The target was 4a-hydroxytetrahydrobiopterin dehydratase from Leptospira interrogans: MSDLNNADLELFKQKGWEIKFRTEIPLLSKTFLFPTYLSGLEFVNSLAHIAERLDHHPDLFLSYRKVTVEIFTHSKNTITDLDLRFAEETETIIRQG

The starting binder was an antibody Fv: VH: QVQLQESGPGLVKPSETLSLTCTVSGFSVSSYHNHWVRQAPGKGLEWLGVIFATGRTRYNTPFTSRLTISVDTSKNQFSLKLSSVTAADTAVYYCARSQGFYLDHWGQGTLVTVSS VL: EIVLTQSPDFQSVTPKEKVTITCRASQSVRDLLHWYQQKPDQSPKLLIKHASELMSGIPSRFSGSGSGTDFTLTINSLEAEDAATYYCQQDLSYPLTFGQGTKLEIK

Predicted complex (target, then binder):
């Protein structure tokens, strides 16, 4: 079981991720901006495919020209390396498209 | 259009540090995960490690004490340093990028020989 | 570490034959299994991602199947240019691992 270290979290913060708390449970969150509503939907669909392949699913909030991604590990009630892996894949999707 | 190209010395003395650079074009090095893979003569492929788009690194277990992967975004390059080399480190070294953790583009490889 | 074992290690094949190569994982990798082709003196080339998804530009005579622990790469009508070494690779967990390779030669 990997423990998160501050150096790893700082790299994600530099990319615009933040640590939020929901009922005392920490989660990793980032909001992405898009030129159109439909490009945000396309991003959501790409993330859904990643979530299914990893068997690890975020909460996704599609709004007008933005998508907010929130993820944590429910079985542990905290942020784990699997959440970092999801965020890393998320970063490659937005840069590819 | 997407290209990766390895460069560095082809001959390294035992106990010294092997240093290679991968220059990429057609994509930004900071937008993909970038990997090093090697292949000893006549042998299979061995994954060495990755530098993620975030800058985070992961290394294959035997190499955690000797391997450093780094990125230079201004030059669109990422690099490998492998310290304390022996003859067992003689191999063709490939850089590659990943899309969904599969390695979709590879450099042509560069042979590094460790010999005194 | 997830070990991938390919079979056979080597096969001498005749053009136009159907060829199958297997990859067995030491634990389930779901469909996170990919196939590469490496021709002599060349770098590896991704053929199939996610067990069965053929990459753009790869001939349709190549196909992949399987999930979990047992996977197959099929070349439906072998051509001379398919003489190469083939590798499977998993990305379920780190370290990423490759099978030992299967070398195909033309008879």
């Amino acid at each position: 079981m990997s423990d998160l270290n501050n150096a790893d979290l700082e790299l994600f913060k530099q990319k615009g991720w933040e640590i939020k708390f929901r009922t005392e449970i920490p989660l990793l969150s980032k909001t992405f901006l898009f030129p159109t509503y439909l490009s945000g939907l396309e991003f959501v669909n790409s993330l859904a495919h990643i979530a299914e392949r990893l068997d690890h699913h975020p909460d996704l909030f599609l709004s007008y020209r933005k998508v907010t991604v929130e993820i944590f590990t429910h079985s542990k009630n905290t942020i784990t390396d699997l959440d970092l892996r999801f965020a890393e894949e998320t970063e490659t999707i937005i840069r590819q498209g | 259009q997407v290209q990766l190209q390895e460069s560095g010395p082809g001959l390294v003395k035992p106990s010294e540090t092997l240093s290679l650079t991968c220059t990429v074009s057609g994509f930004s090095v900071s937008s993909y995960h970038n990997h090093w893979v090697r292949q000893a003569p006549g042998k299979g492929l061995e994954w060495l490690g990755v530098i993620f788009a975030t800058g985070r690194t992961r290394y294959n277990t035997p190499f955690t004490s000797r391997l450093t992967i780094s990125v230079d975004t201004s030059k669109n390059q990422f690099s490998l340093k492998l310290s304390s080399v022996t003859a067992a480190d003689t191999a063709v070294y490939y850089c590659a990028r990943s899309q969904g953790f599969y390695l979709d583009h590879w450099g042509q490889g560069t042979l590094v020989t460790v010999s005194s | 570490e997830i070990v991938l074992t390919q079979s056979p290690d080597f096969q001498s094949v005749t053009p136009k034959e159907k060829v199958t190569i297997t990859c067995r994982a030491s634990q389930s990798v779901r469909d996170l299994l990919h196939w590469y082709q490496q021709k002599p003196d060349q770098s590896p080339k991704l053929l199939i991602k996610h067990a069965s998804e053929l990459m753009s530009g790869i001939p349709s005579r190549f196909s992949g199947s399987g999930s979990g622990t047992d996977f197959t790469l099929t070349i439906n009508s072998l051509e001379a240019e398919d003489a190469a070494t083939y590798y499977c690779q998993q990305d379920l967990s780190y370290p990423l691992t490759f099978g030992q390779g299967t070398k195909l030669e033309i008879k």

The site was largely helical and highly charged. With each chain numbered sequentially, heavy-chain Arg56 and Arg58 formed salt bridges to an acidic patch of target Asp8, Asp81 and Glu88, while heavy-chain His33, Phe52 and Phe101 lay along the target helix spanning Arg85 to Thr92. The light-chain loops gathered around target Arg53. Nothing was measured in the laboratory: all structures and outcomes were computed predictions. Each mutant was built from and compared with the reference, the best design up to that point.

The first mutant carried heavy-chain S31N/Y32T in CDR-H1, where Ser31 had rested against target Arg95 and Tyr32 against Gln96. Predicted binding was stronger, and this became the reference. Asn31 only grazed target Glu91 and Thr92, and Thr32 grazed Thr92. These faint contacts did not explain the gain or show which edit caused it.

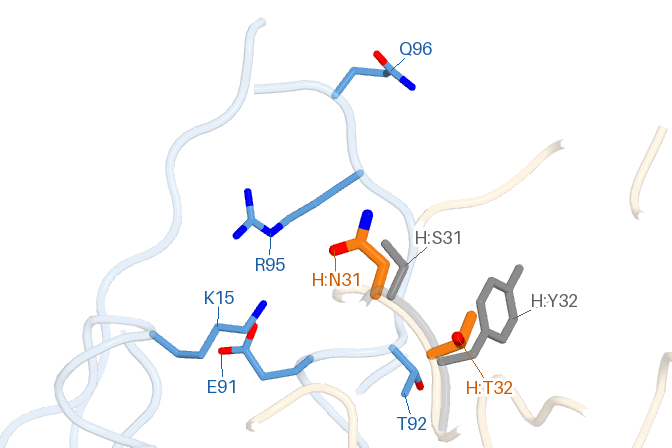
Heavy-chain S31N/Y32T near target Glu91, Thr92, Arg95 and Gln96, with old side chains gray, new ones orange and target residues blue. These views use one predicted model apiece and draw its polar contacts as dashes; the description keeps to bonds found in a majority of the models.

Heavy-chain F101L replaced a CDR-H3 ring that touched target Ile50, Arg53, Leu54, Arg85 and Glu89. The predicted effect was negative, so the reference stood. Leucine just reached Arg85, heavy-chain His33 lost its hydrogen bond to Glu89, and light-chain Tyr94 lost its packing against Arg85. In these surroundings, the smaller side chain probably left space unfilled.

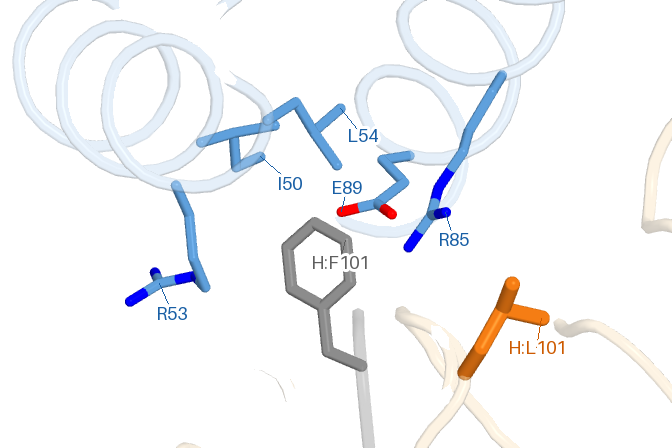
Heavy-chain F101L with target Ile50, Arg53, Leu54, Arg85 and Glu89.

Next came heavy-chain H33K/light-chain R30N. His33 in CDR-H1 had packed against target Glu88 and Thr92 and hydrogen-bonded to Glu89. Arg30 in CDR-L1 had bonded to the backbone of target Glu52 and Arg53 and leaned on Asp55. The pair was predicted to be strongly deleterious and was dropped. The antibody could no longer be placed reliably, and either edit might have been responsible.

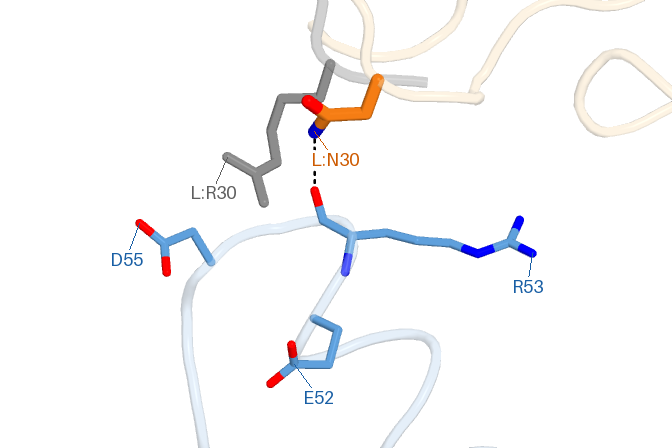
Light-chain R30N with target Glu52, Arg53 and Asp55.

Heavy-chain H33W changed the same histidine alone, enlarging the ring beside target Glu88, Glu89 and Thr92. Predicted binding was much weaker, and the edit was discarded. No dependable binding arrangement emerged, perhaps because the double ring of tryptophan was too bulky to fit against the helix.

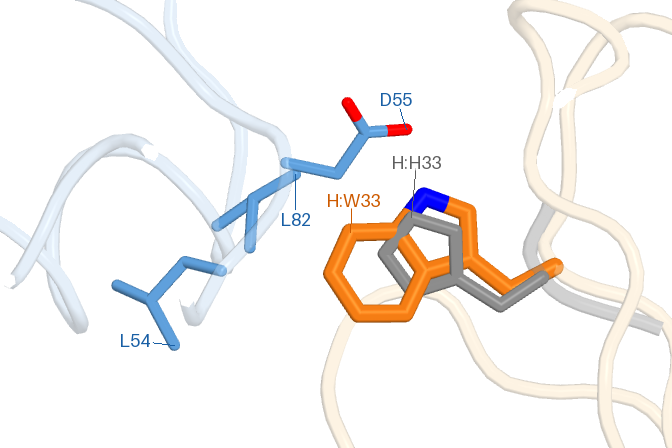
Heavy-chain H33W with target Leu54, Asp55 and Leu82, the reference overlaid on the mutant's pose.

In CDR-H2, heavy-chain R58K altered a salt-bridge partner of target Asp81. The edit was predicted to be neutral and was not adopted. Lysine made the same bridge, suggesting that positive charge mattered more here than the shape of the group carrying it.

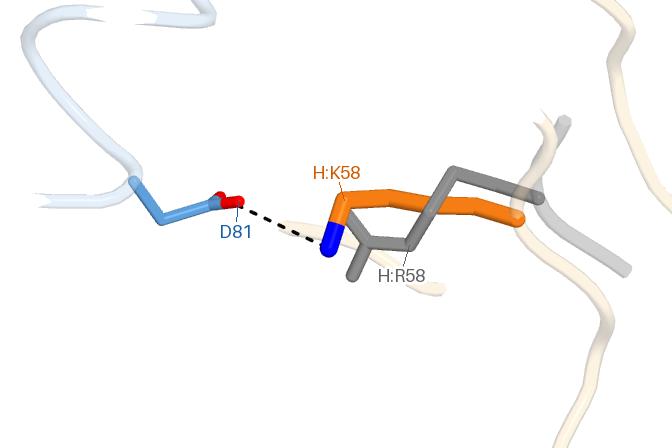
Heavy-chain R58K with target Asp81.

Heavy-chain F52V/R56G shortened two side chains in that loop. Phe52 had lain against target Glu88, while Arg56 had bridged to Asp8, Asp81 and Glu88 and touched Leu84. The pair was expected to hurt greatly and was set aside. The mutant's position on the target was uncertain. Removing a positive charge from among three carboxylates was a plausible cause, although the lost ring could also have contributed.

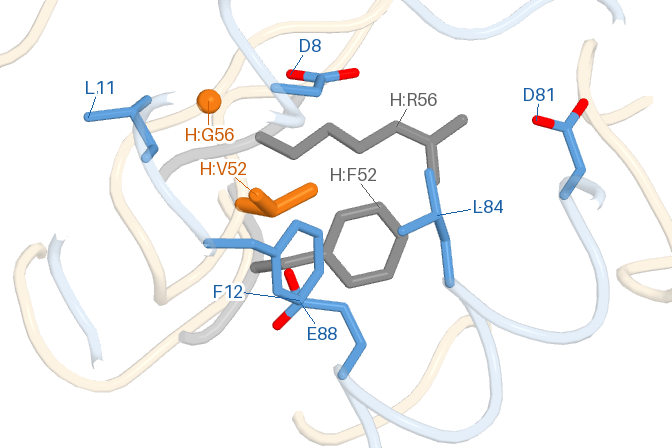
Heavy-chain F52V/R56G with target Asp8, Asp81, Leu84 and Glu88.

Heavy-chain G100S added a small side chain in CDR-H3, where glycine had only skimmed target Glu89 and Thr92. The predicted effect was positive, and the edit was carried forward. Ser100 hydrogen-bonded to Glu89, and heavy-chain Gln99 gained a backbone hydrogen bond to Thr92. These bonds apparently outweighed the loss of the heavy-chain His33 bond to Glu89 and of Phe101 packing against target Ile50 and Arg53.

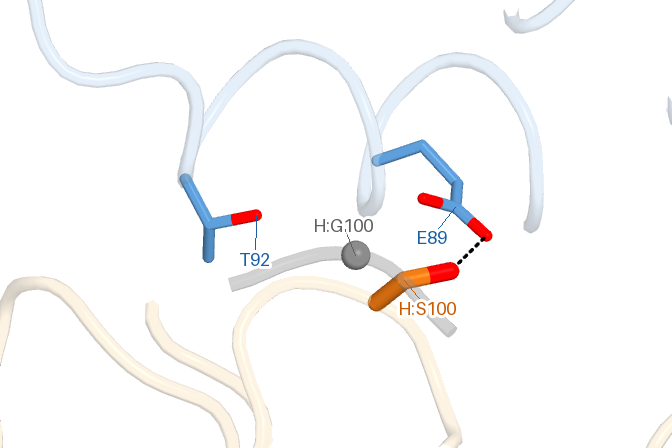
Heavy-chain G100S with target Glu89 and Thr92.

Heavy-chain T32Y put the original tyrosine in place of a threonine that lightly touched target Thr92. This was expected to help, and it joined the reference. Tyrosine made an equally light contact. Elsewhere, among other shifts, heavy-chain Arg56 gained packing against target Leu11 but lost its bridge to Asp81, so the contacts offered no clear explanation. The result suggested that S31N had supplied the earlier gain, though it was never tested alone.

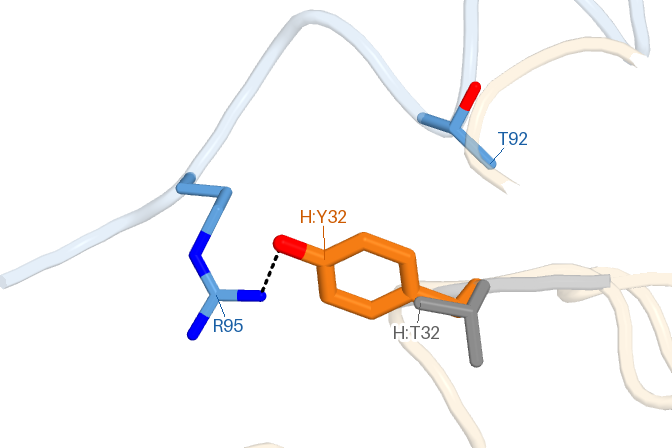
Heavy-chain T32Y with target Thr92 and Arg95.

Heavy-chain F52L/light-chain R30S replaced both the ring on target Glu88 and the arginine that held the backbone of target Glu52 and Arg53. Predicted binding was far weaker, and neither edit was kept. The modelled complex was too uncertain for its contacts to be read. Lost aromatic packing, the short reach of serine, or both could have been at fault.

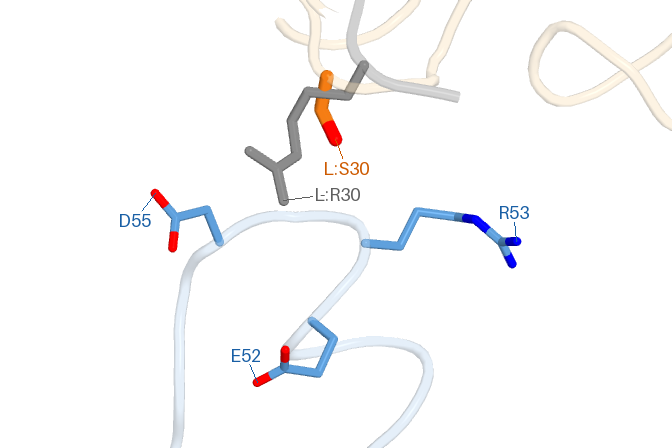
Light-chain R30S with target Glu52, Arg53 and Asp55.

Heavy-chain H33T/light-chain R30D reversed the charge of that arginine and replaced His33, which now bonded to the backbone of target Glu88 and packed against Glu88 and Thr92. The predicted effect was strongly negative, leaving the reference unchanged. There was no reliable placement. Aspartate might have been repelled by target Glu52 and Asp55, and threonine might have covered too little of the helix, but the effects could not be separated.

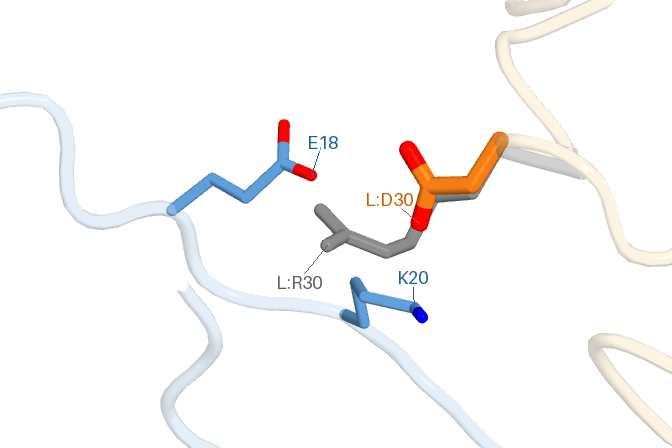
Light-chain R30D with target Glu18 and Lys20, the reference overlaid on the mutant's pose.

Heavy-chain H33F/F101L changed the histidine on target Glu88 and Thr92 together with the phenylalanine on Arg85 and Glu89. The pair was predicted to be beneficial, and both edits were kept. Phe33 spread across Glu88, Glu89 and Thr92, and Leu101 packed against Arg85. Heavy-chain Asn31 and Tyr32 settled onto target Arg95 and Gln96, while Arg56 regained its bridge to Asp81 and lost the one to Asp8.

A single flat ring probably suited position 33, lying on the carbon portions of the target side chains while Ser100 provided a polar partner for Glu89. F101L alone had been predicted to hurt, but the ring it removed had since lost some contacts. Its cost may therefore have shrunk, or been offset by Phe33.

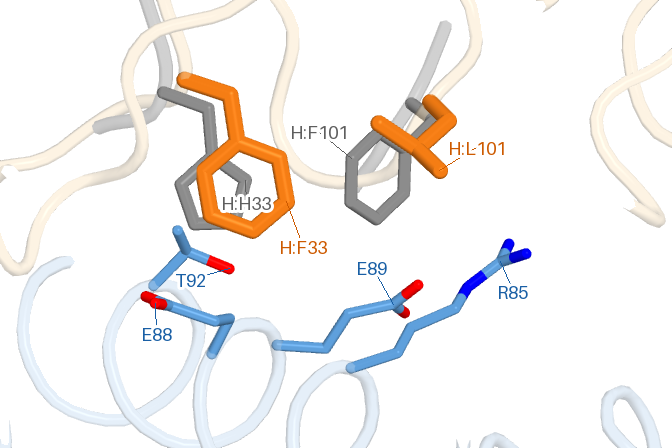
Heavy-chain H33F/F101L with target Arg85, Glu88, Glu89 and Thr92.

Light-chain L92E introduced an acid in CDR-L3, where leucine had brushed target Arg85. It was expected to hurt severely and was rejected. Glutamate found no lasting partner despite the nearby arginine, and heavy-chain Asn31 and Tyr32 lost their packing. An extra charge beside light-chain Asp91 may have disturbed the fit, although the local contacts did not account for so large an effect.

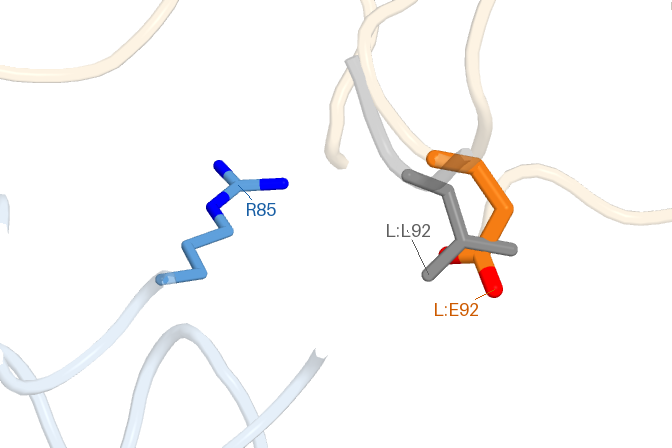
Light-chain L92E with target Arg85.

Heavy-chain G55D/light-chain D31S altered a CDR-H2 glycine at the edge of target Leu11 and a CDR-L1 aspartate paired with target Arg53. Predicted binding fell sharply, and the reference was retained. The new heavy-chain aspartate scarcely met Leu11, and light-chain Ser31 made no persistent contact. The broken salt bridge was a likely cause, though placing a charge beside a hydrophobic residue could also have been costly.

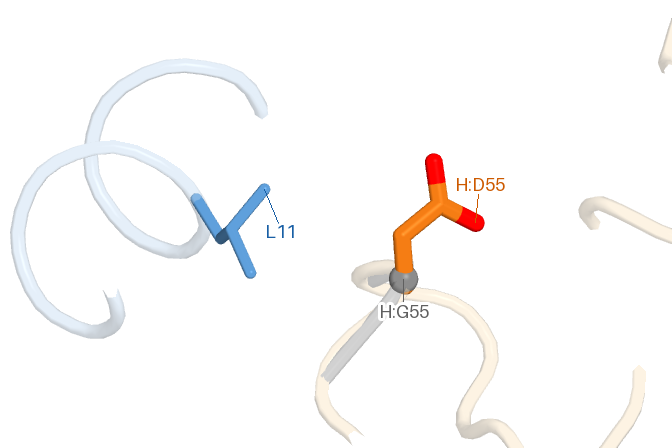
Heavy-chain G55D with target Leu11.

Heavy-chain A53G/light-chain D91P followed. The CDR-H2 alanine had sat loosely near target Lys15, Glu88 and Thr92, while Asp91 in CDR-L3 had held Arg85 through a salt bridge and a backbone hydrogen bond. The pair was predicted to be highly deleterious and was abandoned. No trustworthy complex resulted. Proline removed the charge and may have distorted its loop, while glycine may have loosened the other.

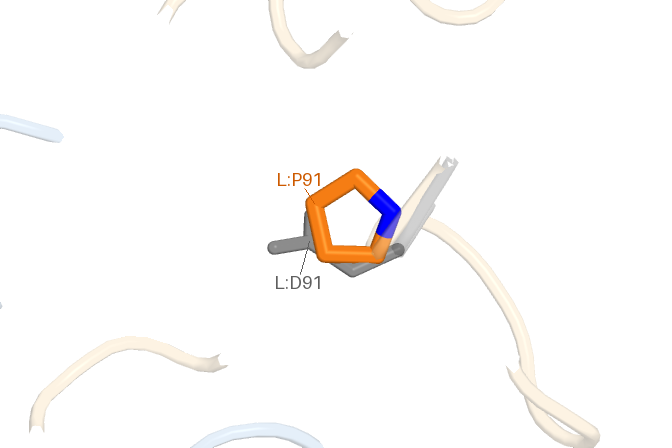
Light-chain D91P, with the reference overlaid on the mutant's pose.

Light-chain Y94N replaced a CDR-L3 tyrosine in marginal contact with target Asp81. The predicted effect was negative, so tyrosine stayed. Asparagine had no stable contact with the target, although heavy-chain Thr54 gained a backbone hydrogen bond to Glu88. The ring may have supported the neighboring loops in a way that its target contacts did not reveal.

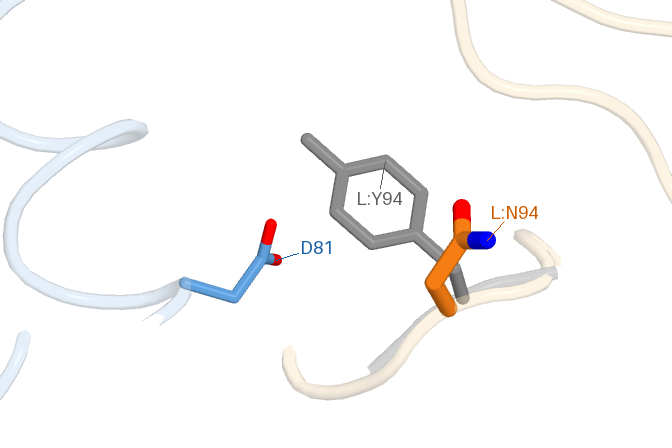
Light-chain Y94N with target Asp81.

Heavy-chain Y32L/light-chain L92E changed the tyrosine resting on target Gln96 and the leucine near Arg85. Predicted binding was weaker, and the pair was not taken up. Leu32 packed against Thr92 instead, and light-chain Glu92 only brushed Arg85. The loss was smaller than with L92E alone, so Y32L may have softened it, but its effect without the glutamate remained unknown.

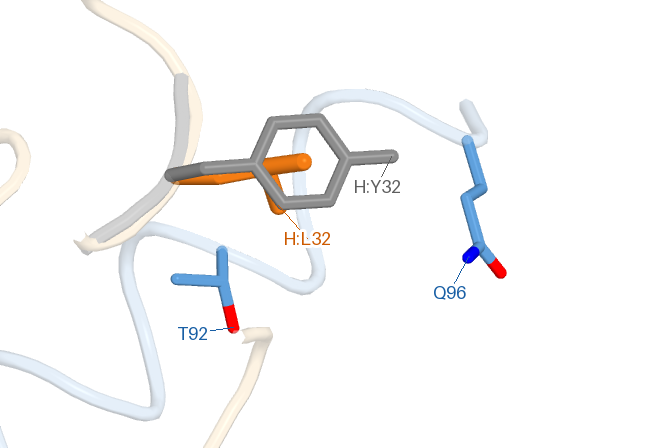
Heavy-chain Y32L with target Thr92 and Gln96.

The best design overall, with much stronger predicted binding than the start and a confidently modelled interface, carried heavy-chain S31N/H33F/G100S/F101L: VH: QVQLQESGPGLVKPSETLSLTCTVSGFSVSNYFNHWVRQAPGKGLEWLGVIFATGRTRYNTPFTSRLTISVDTSKNQFSLKLSSVTAADTAVYYCARSQSLYLDHWGQGTLVTVSS VL: EIVLTQSPDFQSVTPKEKVTITCRASQSVRDLLHWYQQKPDQSPKLLIKHASELMSGIPSRFSGSGSGTDFTLTINSLEAEDAATYYCQQDLSYPLTFGQGTKLEIK

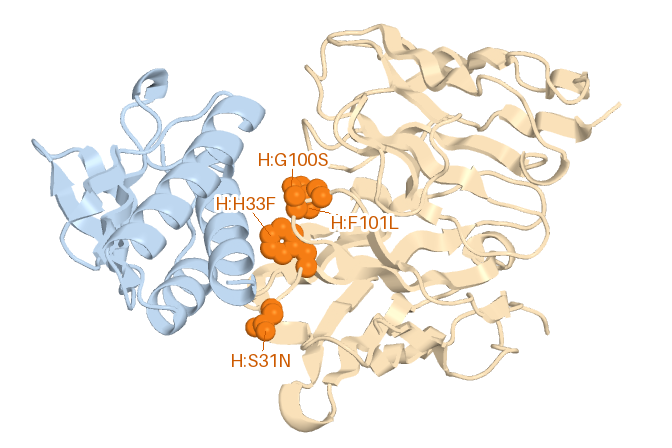
The final complex, with the target pale blue, the binder pale orange and side chains that differ from the start as orange spheres.

The predictions favored a binder that covered the target helix from Arg85 to Gln96 and matched the charges around it. Among heavy-chain positions, this meant aromatic rings at 32, 33 and 52, a small hydrogen-bond donor at 100 for target Glu89, and probably asparagine at 31. Position 101 carried a hydrophobic side chain, with leucine favored only in the design that also had Phe33 and Ser100. The acidic patch was met by heavy-chain Arg56 and either arginine or lysine at 58. The favored light-chain residues were the original ones, with Arg30 on the target backbone, Asp31 facing Arg53 and Asp91 facing Arg85. Support for these three, as for heavy-chain Phe52 and Arg56, came only from contacts and paired edits.

The clearest things to avoid, each tested alone, were tryptophan at heavy-chain 33, glutamate at light-chain 92 and asparagine at light-chain 94. The last two showed that even a residue hardly touching the target could be costly to replace in the predictions.